A binder for this site on a DUF3958 family protein from Enterococcus had to cover a long, greasy stretch of helical surface while accommodating the charged and polar groups scattered along it. Burying nonpolar side chains can drive association, but only if the shapes match and buried polar groups find partners.

The target sequence: MTDKFDRIVRERQEISDQIFECEKAQRDLENFEERIDNIFRKNQNLFFEMESLYSVGELNYMSADLTLELNRGRQQVFNAIENQNEEIKNNRYSLEDKESELYYEQMRLSEEDS

The starting design, a 63-residue minibinder that faced the target mainly with its first and third helices: LEELALFVLAKVIGKIAKYMGLTDEEILEIAEEAEEEDDDDEDDPERFNSIIYELIEIIKKEK

Predicted starting complex, target first:
Amino acid sequence: MTDKFDRIVRERQEISDQIFECEKAQRDLENFEERIDNIFRKNQNLFFEMESLYSVGELNYMSADLTLELNRGRQQVFNAIENQNEEIKNNRYSLEDKESELYYEQMRLSEEDS
Amino acid sequence: LEELALFVLAKVIGKIAKYMGLTDEEILEIAEEAEEEDDDDEDDPERFNSIIYELIEIIKKEK
């Protein structure tokens, strides 16, 4: 076996491990998005319930202010989730391209030994 | 991202506490009450959500 062949096998294994970590990161991000969306929906429902206590005028004003704050925060969080998802996806594409290159290089080296 | 979500929920908590006129110590007491049965002391979005619920329940009782 050549040093080049051994190095390529190690690199492919390292790339494979990194792709697995990217897949895990994607699943973790999907789970996080679901958790956070649920929390934000519960808070919005809570603020609507508080608004229904109309007999206290301060609560109507307060409810609108809290809803505005919540909506700003929801946008920030979901924008950050989308940005991180795109980053992971791009990293995964890059790793898959590299793995494909190494596969063909390994095939080429195998033909040289024949 | 969890830290960003915690920051957003903390801002909501802070705004509610401002309406109630609470001190930092009073907020801590409510946060610890919401933390009952949690043994790892880790902050997470669900814990902050529990604090929000407790604060709103207090406001509803004080009306």
């Amino acid at each position: 076996m050549t040093d080049k062949f051994d190095r390529i096998v190690r690199e492919r294994q390292e790339i494979s491990d990194q792709i697995f970590e990217c897949e895990k990161a994607q699943r973790d991000l999907e789970n996080f998005e679901e958790r956070i969306d649920n929390i934000f929906r519960k808070n919005q429902n809570l603020f609507f319930e508080m608004e229904s206590l109309y007999s206290v005028g301060e609560l109507n004003y307060m409810s609108a202010d809290l809803t505005l704050e919540l909506n700003r925060g929801r946008q920030q969080v979901f924008n950050a989730i989308e940005n991180q998802n795109e980053e992971i996806k791009n990293n995964r594409y890059s790793l898959e391209d590299k793995e494909s290159e190494l596969y063909y290089e390994q095939m080429r080296l195998s033909e040289e030994d024949s | 991202l969890e830290e960003l979500a915690l920051f957003v929920l903390a801002k909501v908590i802070g705004k509610i506490a401002k309406y109630m006129g609470l001190t930092d110590e009073e907020i801590l007491e409510i946060a610890e009450e919401a933390e009952e049965e949690d043994d790892d002391d880790e902050d997470d979005p669900e814990r902050f959500n529990s604090i929000i619920y407790e604060l709103i329940e207090i406001i509803k009782k004080e009306k």

All structures and outcomes here were computed by a model, and none was tested by experiment. At each step, substitutions were made in the best design so far, called the reference, and the result was compared with it.

## Step 1: Leu4→Met

Leu4, in the binder's first helix, rested against target Val77. The predicted effect of Leu4→Met on binding was null, and leucine stayed. The longer, more flexible methionine also reached target Gln76 and Ala80, but the wider contact brought no evident benefit.

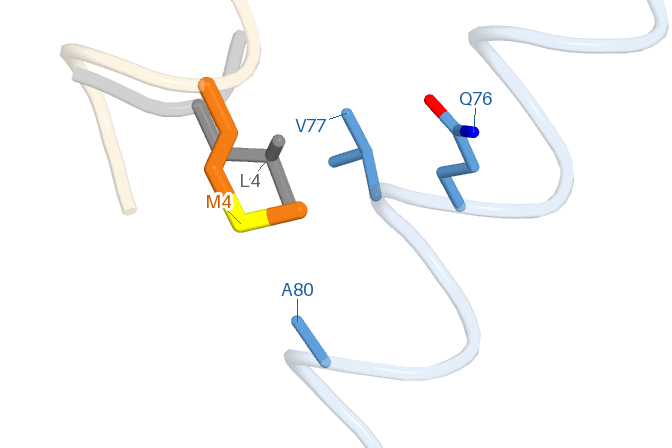
Leu4→Met beside target Gln76, Val77 and Ala80, with the old side chain gray, the new one orange and target residues blue. Only one of the repeated predictions is pictured each time, with dashes for its possible hydrogen bonds; the text counts only contacts that most of the models share.

## Step 2: Asn49→Gln

In the binder's third helix, Asn49 touched target Ile39 and hydrogen-bonded to target Asn43. Per the model, Asn49→Gln probably raised affinity, and this design became the reference. Glutamine kept the Ile39 contact without the hydrogen bond. Farther along, binder Ile56 gained target Phe47, and the backbone of binder Lys60 bonded to target Tyr54. The extra methylene may have let the helix settle differently.

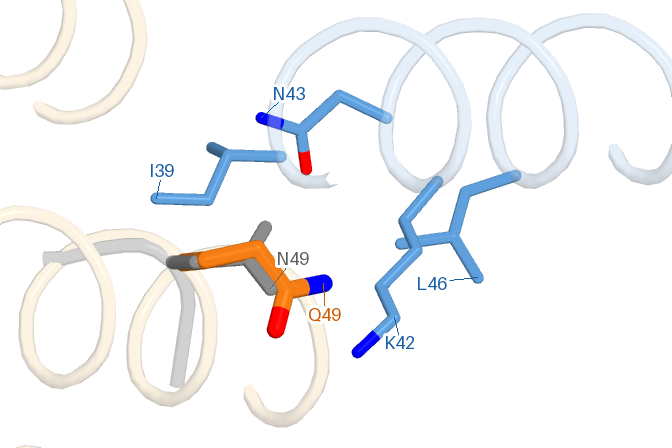
Asn49→Gln among target Ile39, Lys42, Asn43 and Leu46.

## Step 3: Ile52→Tyr

Ile52, one turn along the same binder helix, lay against target Asn43. Ile52→Tyr was predicted to hurt binding severely and was discarded. The model could no longer place the binder reliably, so no new contacts could be read. A plausible inference is that the bulky phenol had too little room between the helices.

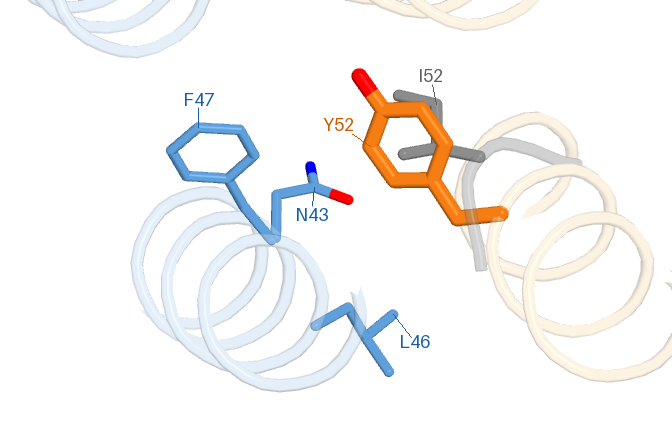
Ile52→Tyr near target Asn43, Leu46 and Phe47.

## Step 4: Leu1→Tyr

The binder's N-terminal leucine touched target Phe32, Ala80 and Ile81. For Leu1→Tyr, the computed effect on binding was neutral, and the reference stood. Tyrosine kept Phe32 and Ile81, gave up Ala80 and reached target Leu29 and Gln84. The chain end apparently had room for a ring, which largely exchanged one nonpolar surface for another.

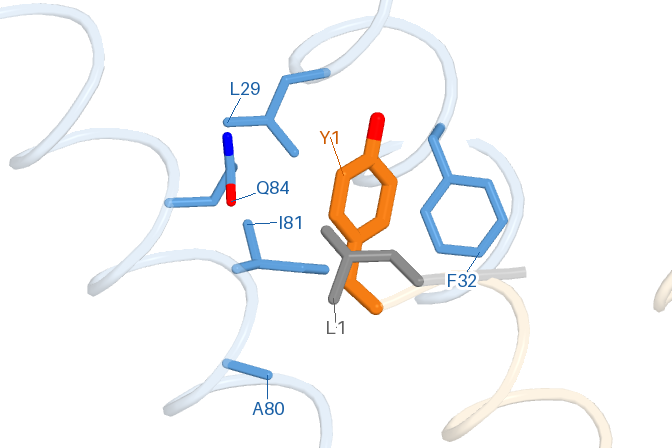
Leu1→Tyr with target Leu29, Phe32, Ala80, Ile81 and Gln84.

## Step 5: Val12→Phe and Ile56→Val

Binder Val12, in the first helix, touched target Leu70, while binder Ile56 met target Phe47 and Met50. According to the model, the pair probably left affinity unchanged, and it was not kept. Phe12 spread across target Phe40, Phe47, Glu69 and Leu70, while Val56 lay against target Leu46 and Met50. Binder Tyr19 lost its hydrogen bond to target Asp65. Gains and losses may have cancelled.

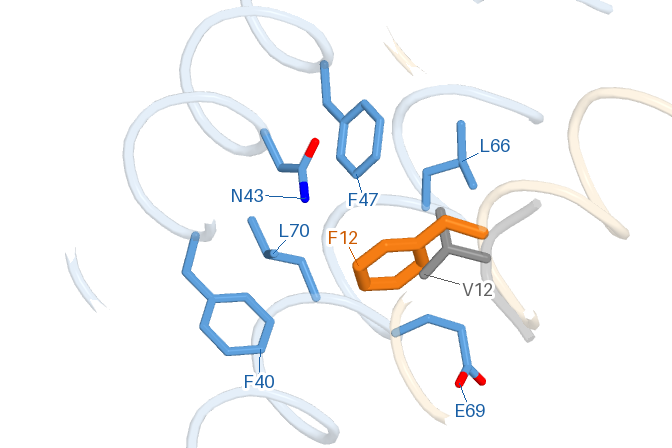
Val12→Phe amid target Phe40, Asn43, Phe47, Leu66, Glu69 and Leu70.

## Step 6: Glu2→Asp, Leu4→Phe and Glu46→Leu

Binder Glu2 touched target Phe32, and binder Leu4 touched target Val77. Binder Glu46 formed a salt bridge with target Arg35 and leaned on target Ile39. Together the substitutions were expected to hurt binding, and they were dropped. Asp2 kept Phe32, Phe4 traded Val77 for Ala80, and the new leucine at 46 kept Ile39 but could not pair with Arg35. The lost salt bridge or a poorly seated ring could have been responsible.

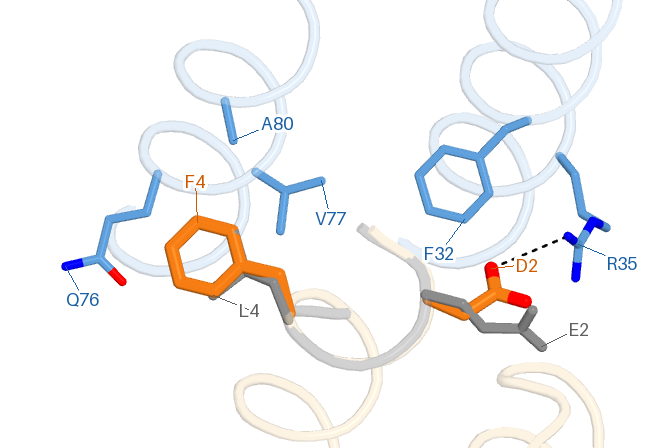
Leu4→Phe and Glu2→Asp near target Phe32, Arg35, Gln76, Val77 and Ala80.

## Step 7: Ala5→Val and Val12→Phe

Binder Ala5 only grazed target Phe32, Ile36 and Val77, and binder Val12 still touched target Leu70. The predicted effect on binding was favorable, and both substitutions entered the reference. Val5 made firm contact where alanine had fallen short. Phe12 met target Asn43, Phe47, Leu66, Glu69 and Leu70, and binder Tyr19 gained target Glu58 and Leu59 while losing its bond to Asp65.

Both larger side chains probably filled spare nonpolar space. The contrast with step 5 hinted that Val5 mattered, but neither substitution was tested alone.

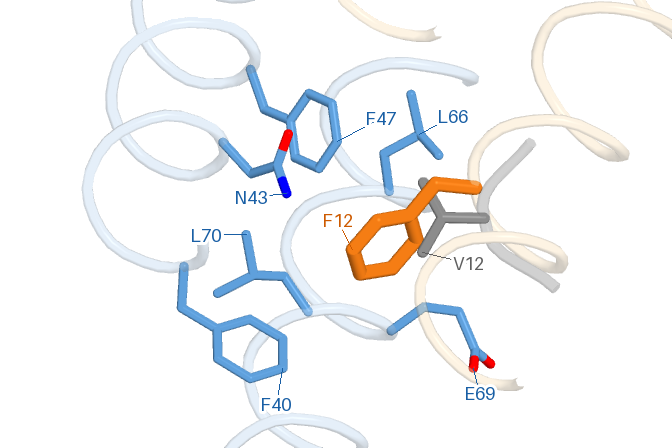
Val12→Phe surrounded by target Phe40, Asn43, Phe47, Leu66, Glu69 and Leu70.

## Step 8: Leu4→Met, Ile56→Val and Lys63→Asn

Binder Leu4 now touched target Gln76 and Val77, and binder Ile56 touched target Leu46, Phe47 and Met50. The binder's C-terminal Lys63 lay against target Tyr54 and Leu59. Per the model, the combination probably boosted affinity, and it was carried forward. Met4 added Ala80, Val56 withdrew from Phe47, and Asn63 kept the lysine's partners.

Methionine alone had been neutral in step 1, so the gain may have depended on its new surroundings or on the other substitutions. The contacts did not settle the question.

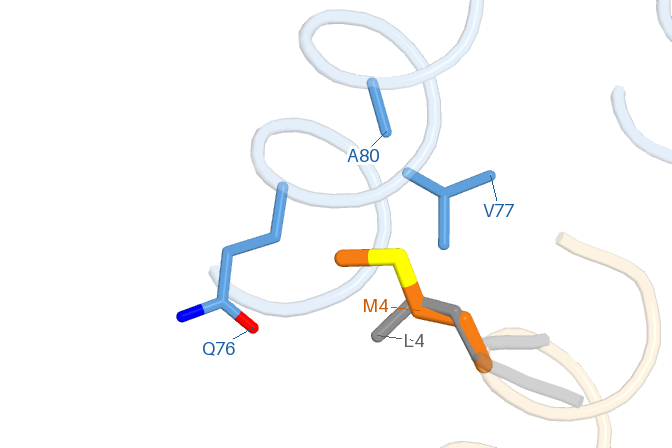
Leu4→Met against target Gln76, Val77 and Ala80.

## Step 9: Met4→Leu, Val5→Ala, Ile59→Val and Asn63→Arg

Binder Met4 and Val5 together covered target Ile36, Gln76, Val77 and Ala80. Binder Ile59 touched target Leu59, and binder Asn63 touched target Tyr54 and Leu59. This set was predicted to weaken binding and was rejected. Leu4 retained only Val77, and Ala5 again scarcely reached the target. Val59 shifted to target Met50 and Tyr54, and Arg63 kept only Tyr54. Thinner packing along the first helix was a likely cause, though not an isolated one.

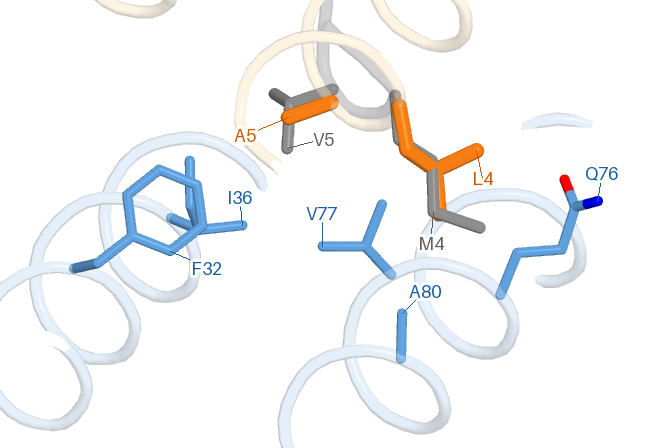
Met4→Leu and Val5→Ala facing target Phe32, Ile36, Gln76, Val77 and Ala80.

## Step 10: Asp38→Ile, Pro45→Ile, Ile51→Thr and Glu54→Leu

Of these binder residues, only Pro45, near the start of the third helix, steadily touched the target, at Ile36. The computed effect on binding was favorable, and all four substitutions joined the reference. Ile45 lay against target Arg35 and Ile39, and binder Asp43 gained a salt bridge to Arg35. The other three positions stayed clear of the target.

Replacing proline may have reshaped the helix end and brought the acidic loop toward the arginine, although the remote substitutions could also have acted through the binder's fold or charge.

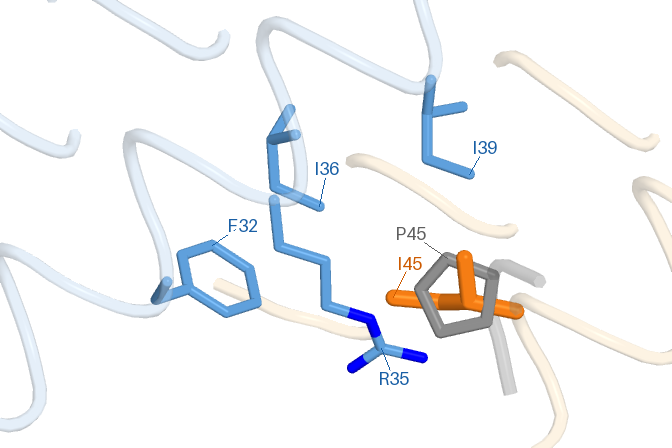
Pro45→Ile near target Phe32, Arg35, Ile36 and Ile39.

## Step 11: Tyr19→Val

Tyr19, late in the binder's first helix, touched target Glu58, Leu59 and Met62. In the model, Tyr19→Val probably did not alter affinity, and tyrosine was retained. Valine lost Leu59 but kept the other partners, suggesting that a modest nonpolar group sufficed here.

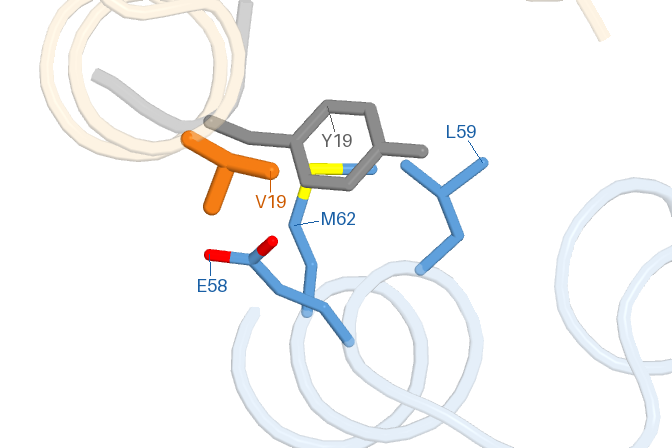
Tyr19→Val beside target Glu58, Leu59 and Met62.

## Step 12: Leu1→Phe, Val5→Lys and Ile59→Val

Binder Leu1 touched target Phe32, Ala80 and Ile81; binder Val5, target Ile36 and Val77; and binder Ile59, target Met50 and Leu59. The trio was expected to damage binding greatly and was set aside. No dependable complex emerged. Lys5 was the chief suspect, since burying a charge among hydrocarbon side chains is costly and position 1 had already tolerated a ring.

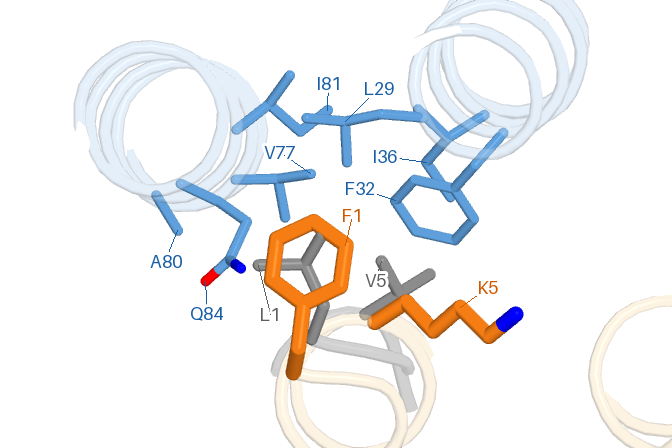
Leu1→Phe and Val5→Lys near target Leu29, Phe32, Ile36, Val77, Ala80, Ile81 and Gln84.

## Step 13: Ile45→Leu

Binder Ile45 rested on target Arg35 and Ile39. The predicted effect of Ile45→Leu on binding was null, so isoleucine remained. Leucine kept both partners, although binder Glu46 lost its salt bridge to Arg35. Branching seemed to matter little here, and that salt bridge appeared dispensable in this setting.

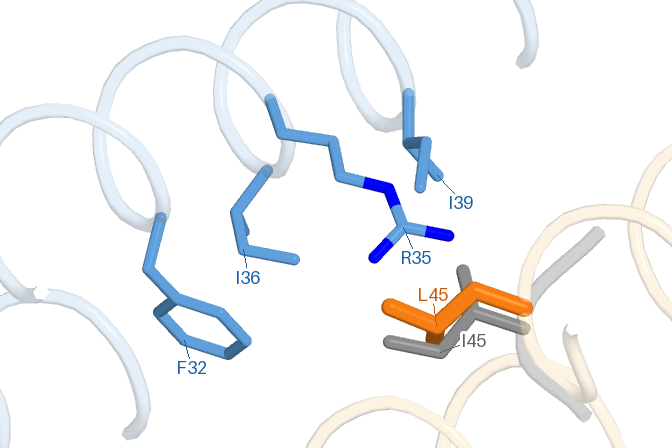
Ile45→Leu with target Phe32, Arg35, Ile36 and Ile39.

## Step 14: Glu2→Thr and Glu62→Ala

Binder Glu2 only brushed target Phe32, and binder Glu62 had no lasting target contact. Per the model, the pair probably lowered affinity, and it was not adopted. The replacements were just as detached. Nearby, binder Ile59 lost target Met50, while binder Asn63 gained a hydrogen bond to target Tyr54. These mixed shifts did not explain the outcome.

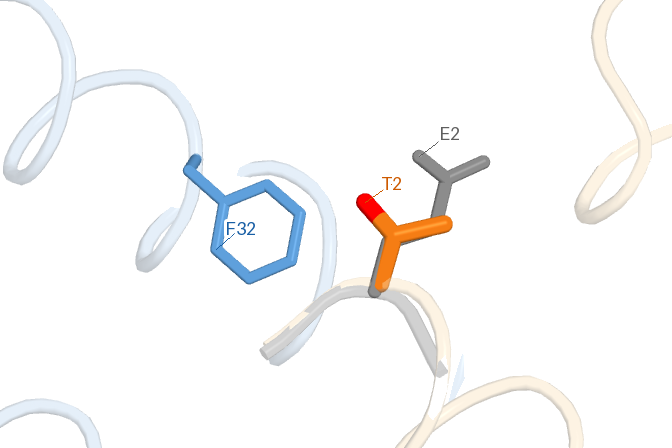
Glu2→Thr next to target Phe32.

## Step 15: Leu1→Ala, Glu46→Pro, Val56→Ser and Asn63→Met

Binder Leu1 covered target Phe32, Ala80 and Ile81, and binder Glu46 paired with target Arg35. Binder Val56 touched target Leu46 and Met50, and binder Asn63 touched target Tyr54. These substitutions were predicted to hurt binding badly and were discarded. The binder's position became too uncertain to interpret. Alanine and serine removed nonpolar surface, and proline may have strained the third helix, but the blame could not be apportioned.

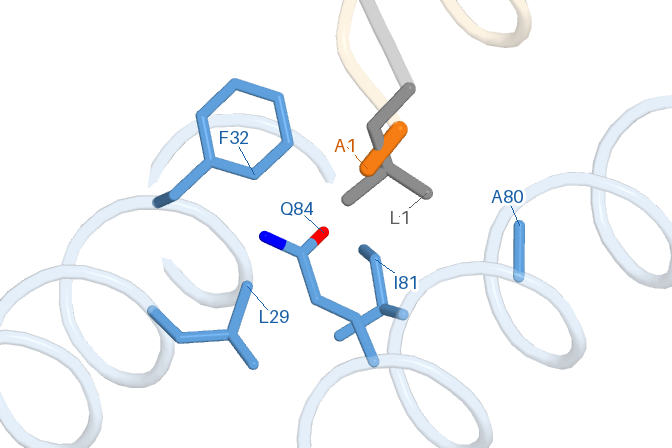
Leu1→Ala near target Leu29, Phe32, Ala80, Ile81 and Gln84.

## Step 16: Glu42→Ser, Glu46→Asp and Ile59→Val

Binder Glu42, in a loop, had no regular partner on the target. Binder Glu46 paired with target Arg35, and binder Ile59 touched target Met50 and Leu59. The computed effect on binding was neutral, and the reference stood. Ser42 stayed clear, Asp46 kept the salt bridge, and Val59 kept both partners. Preserving charge at 46 and nonpolar character at 59 probably made the shorter side chains tolerable.

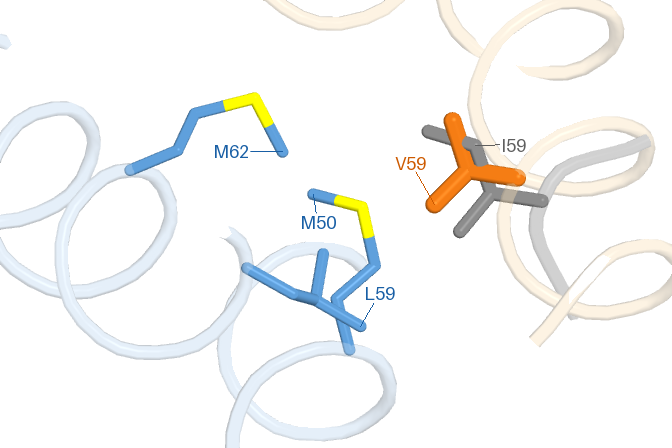
Ile59→Val among target Met50, Leu59 and Met62.

## The resulting design

The best design was the reference from step 10, which combined the substitutions of steps 2, 7, 8 and 10. It was predicted to bind far better than the start, with a confidently modelled interface.

Its sequence: LEEMVLFVLAKFIGKIAKYMGLTDEEILEIAEEAEEEIDDDEDDIERFQSTIYLLVEIIKKEN

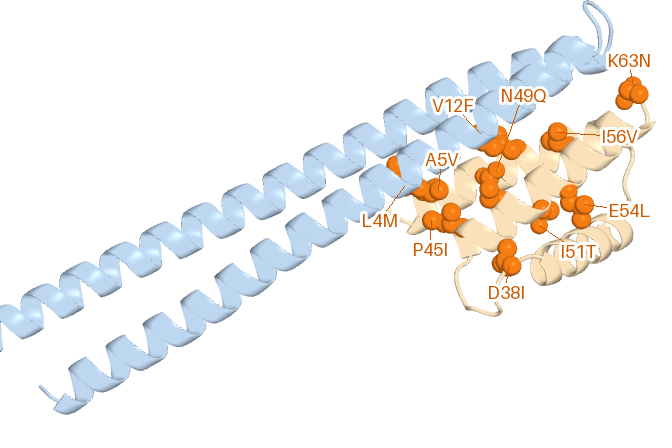
The final complex, with the target pale blue, the binder pale orange and the side chains that differ from the start as orange spheres.

## What the target asked of a binder

The predictions favored a continuous nonpolar face on the binder's first helix. Leu1, Met4 and Val5 covered the target patch of Phe32, Ile36, Val77, Ala80 and Ile81. Binder Val8, Leu9 and Ile16, never varied, continued the stripe, with the ring of Phe12 between target Phe47, Leu66 and Leu70. Binder position 1 also accepted tyrosine, and position 19 valine.

On the third helix, the predictions favored moderate aliphatic side chains at 45, 56 and 59, facing target Ile39, Leu46, Met50 and Leu59. Glutamine was preferred to asparagine at binder position 49, and in the final model it hydrogen-bonded to target Asn43.

Complementary charges bordered this core. Binder Asp43 and Glu46 paired with target Arg35, and binder Lys11, Lys15 and Lys60 with target Glu69, Asp65 and Glu49, respectively. Binder Glu57 remained near target Glu49, a possible repulsion that went untested.

The clearest thing to avoid was tyrosine at binder position 52. Less certainly, because they came in combinations, the predictions disfavored a charge at 5, a ring at 4, proline at 46, and small or polar replacements at 1 and 56. Extra contacts alone did not ensure better predicted binding.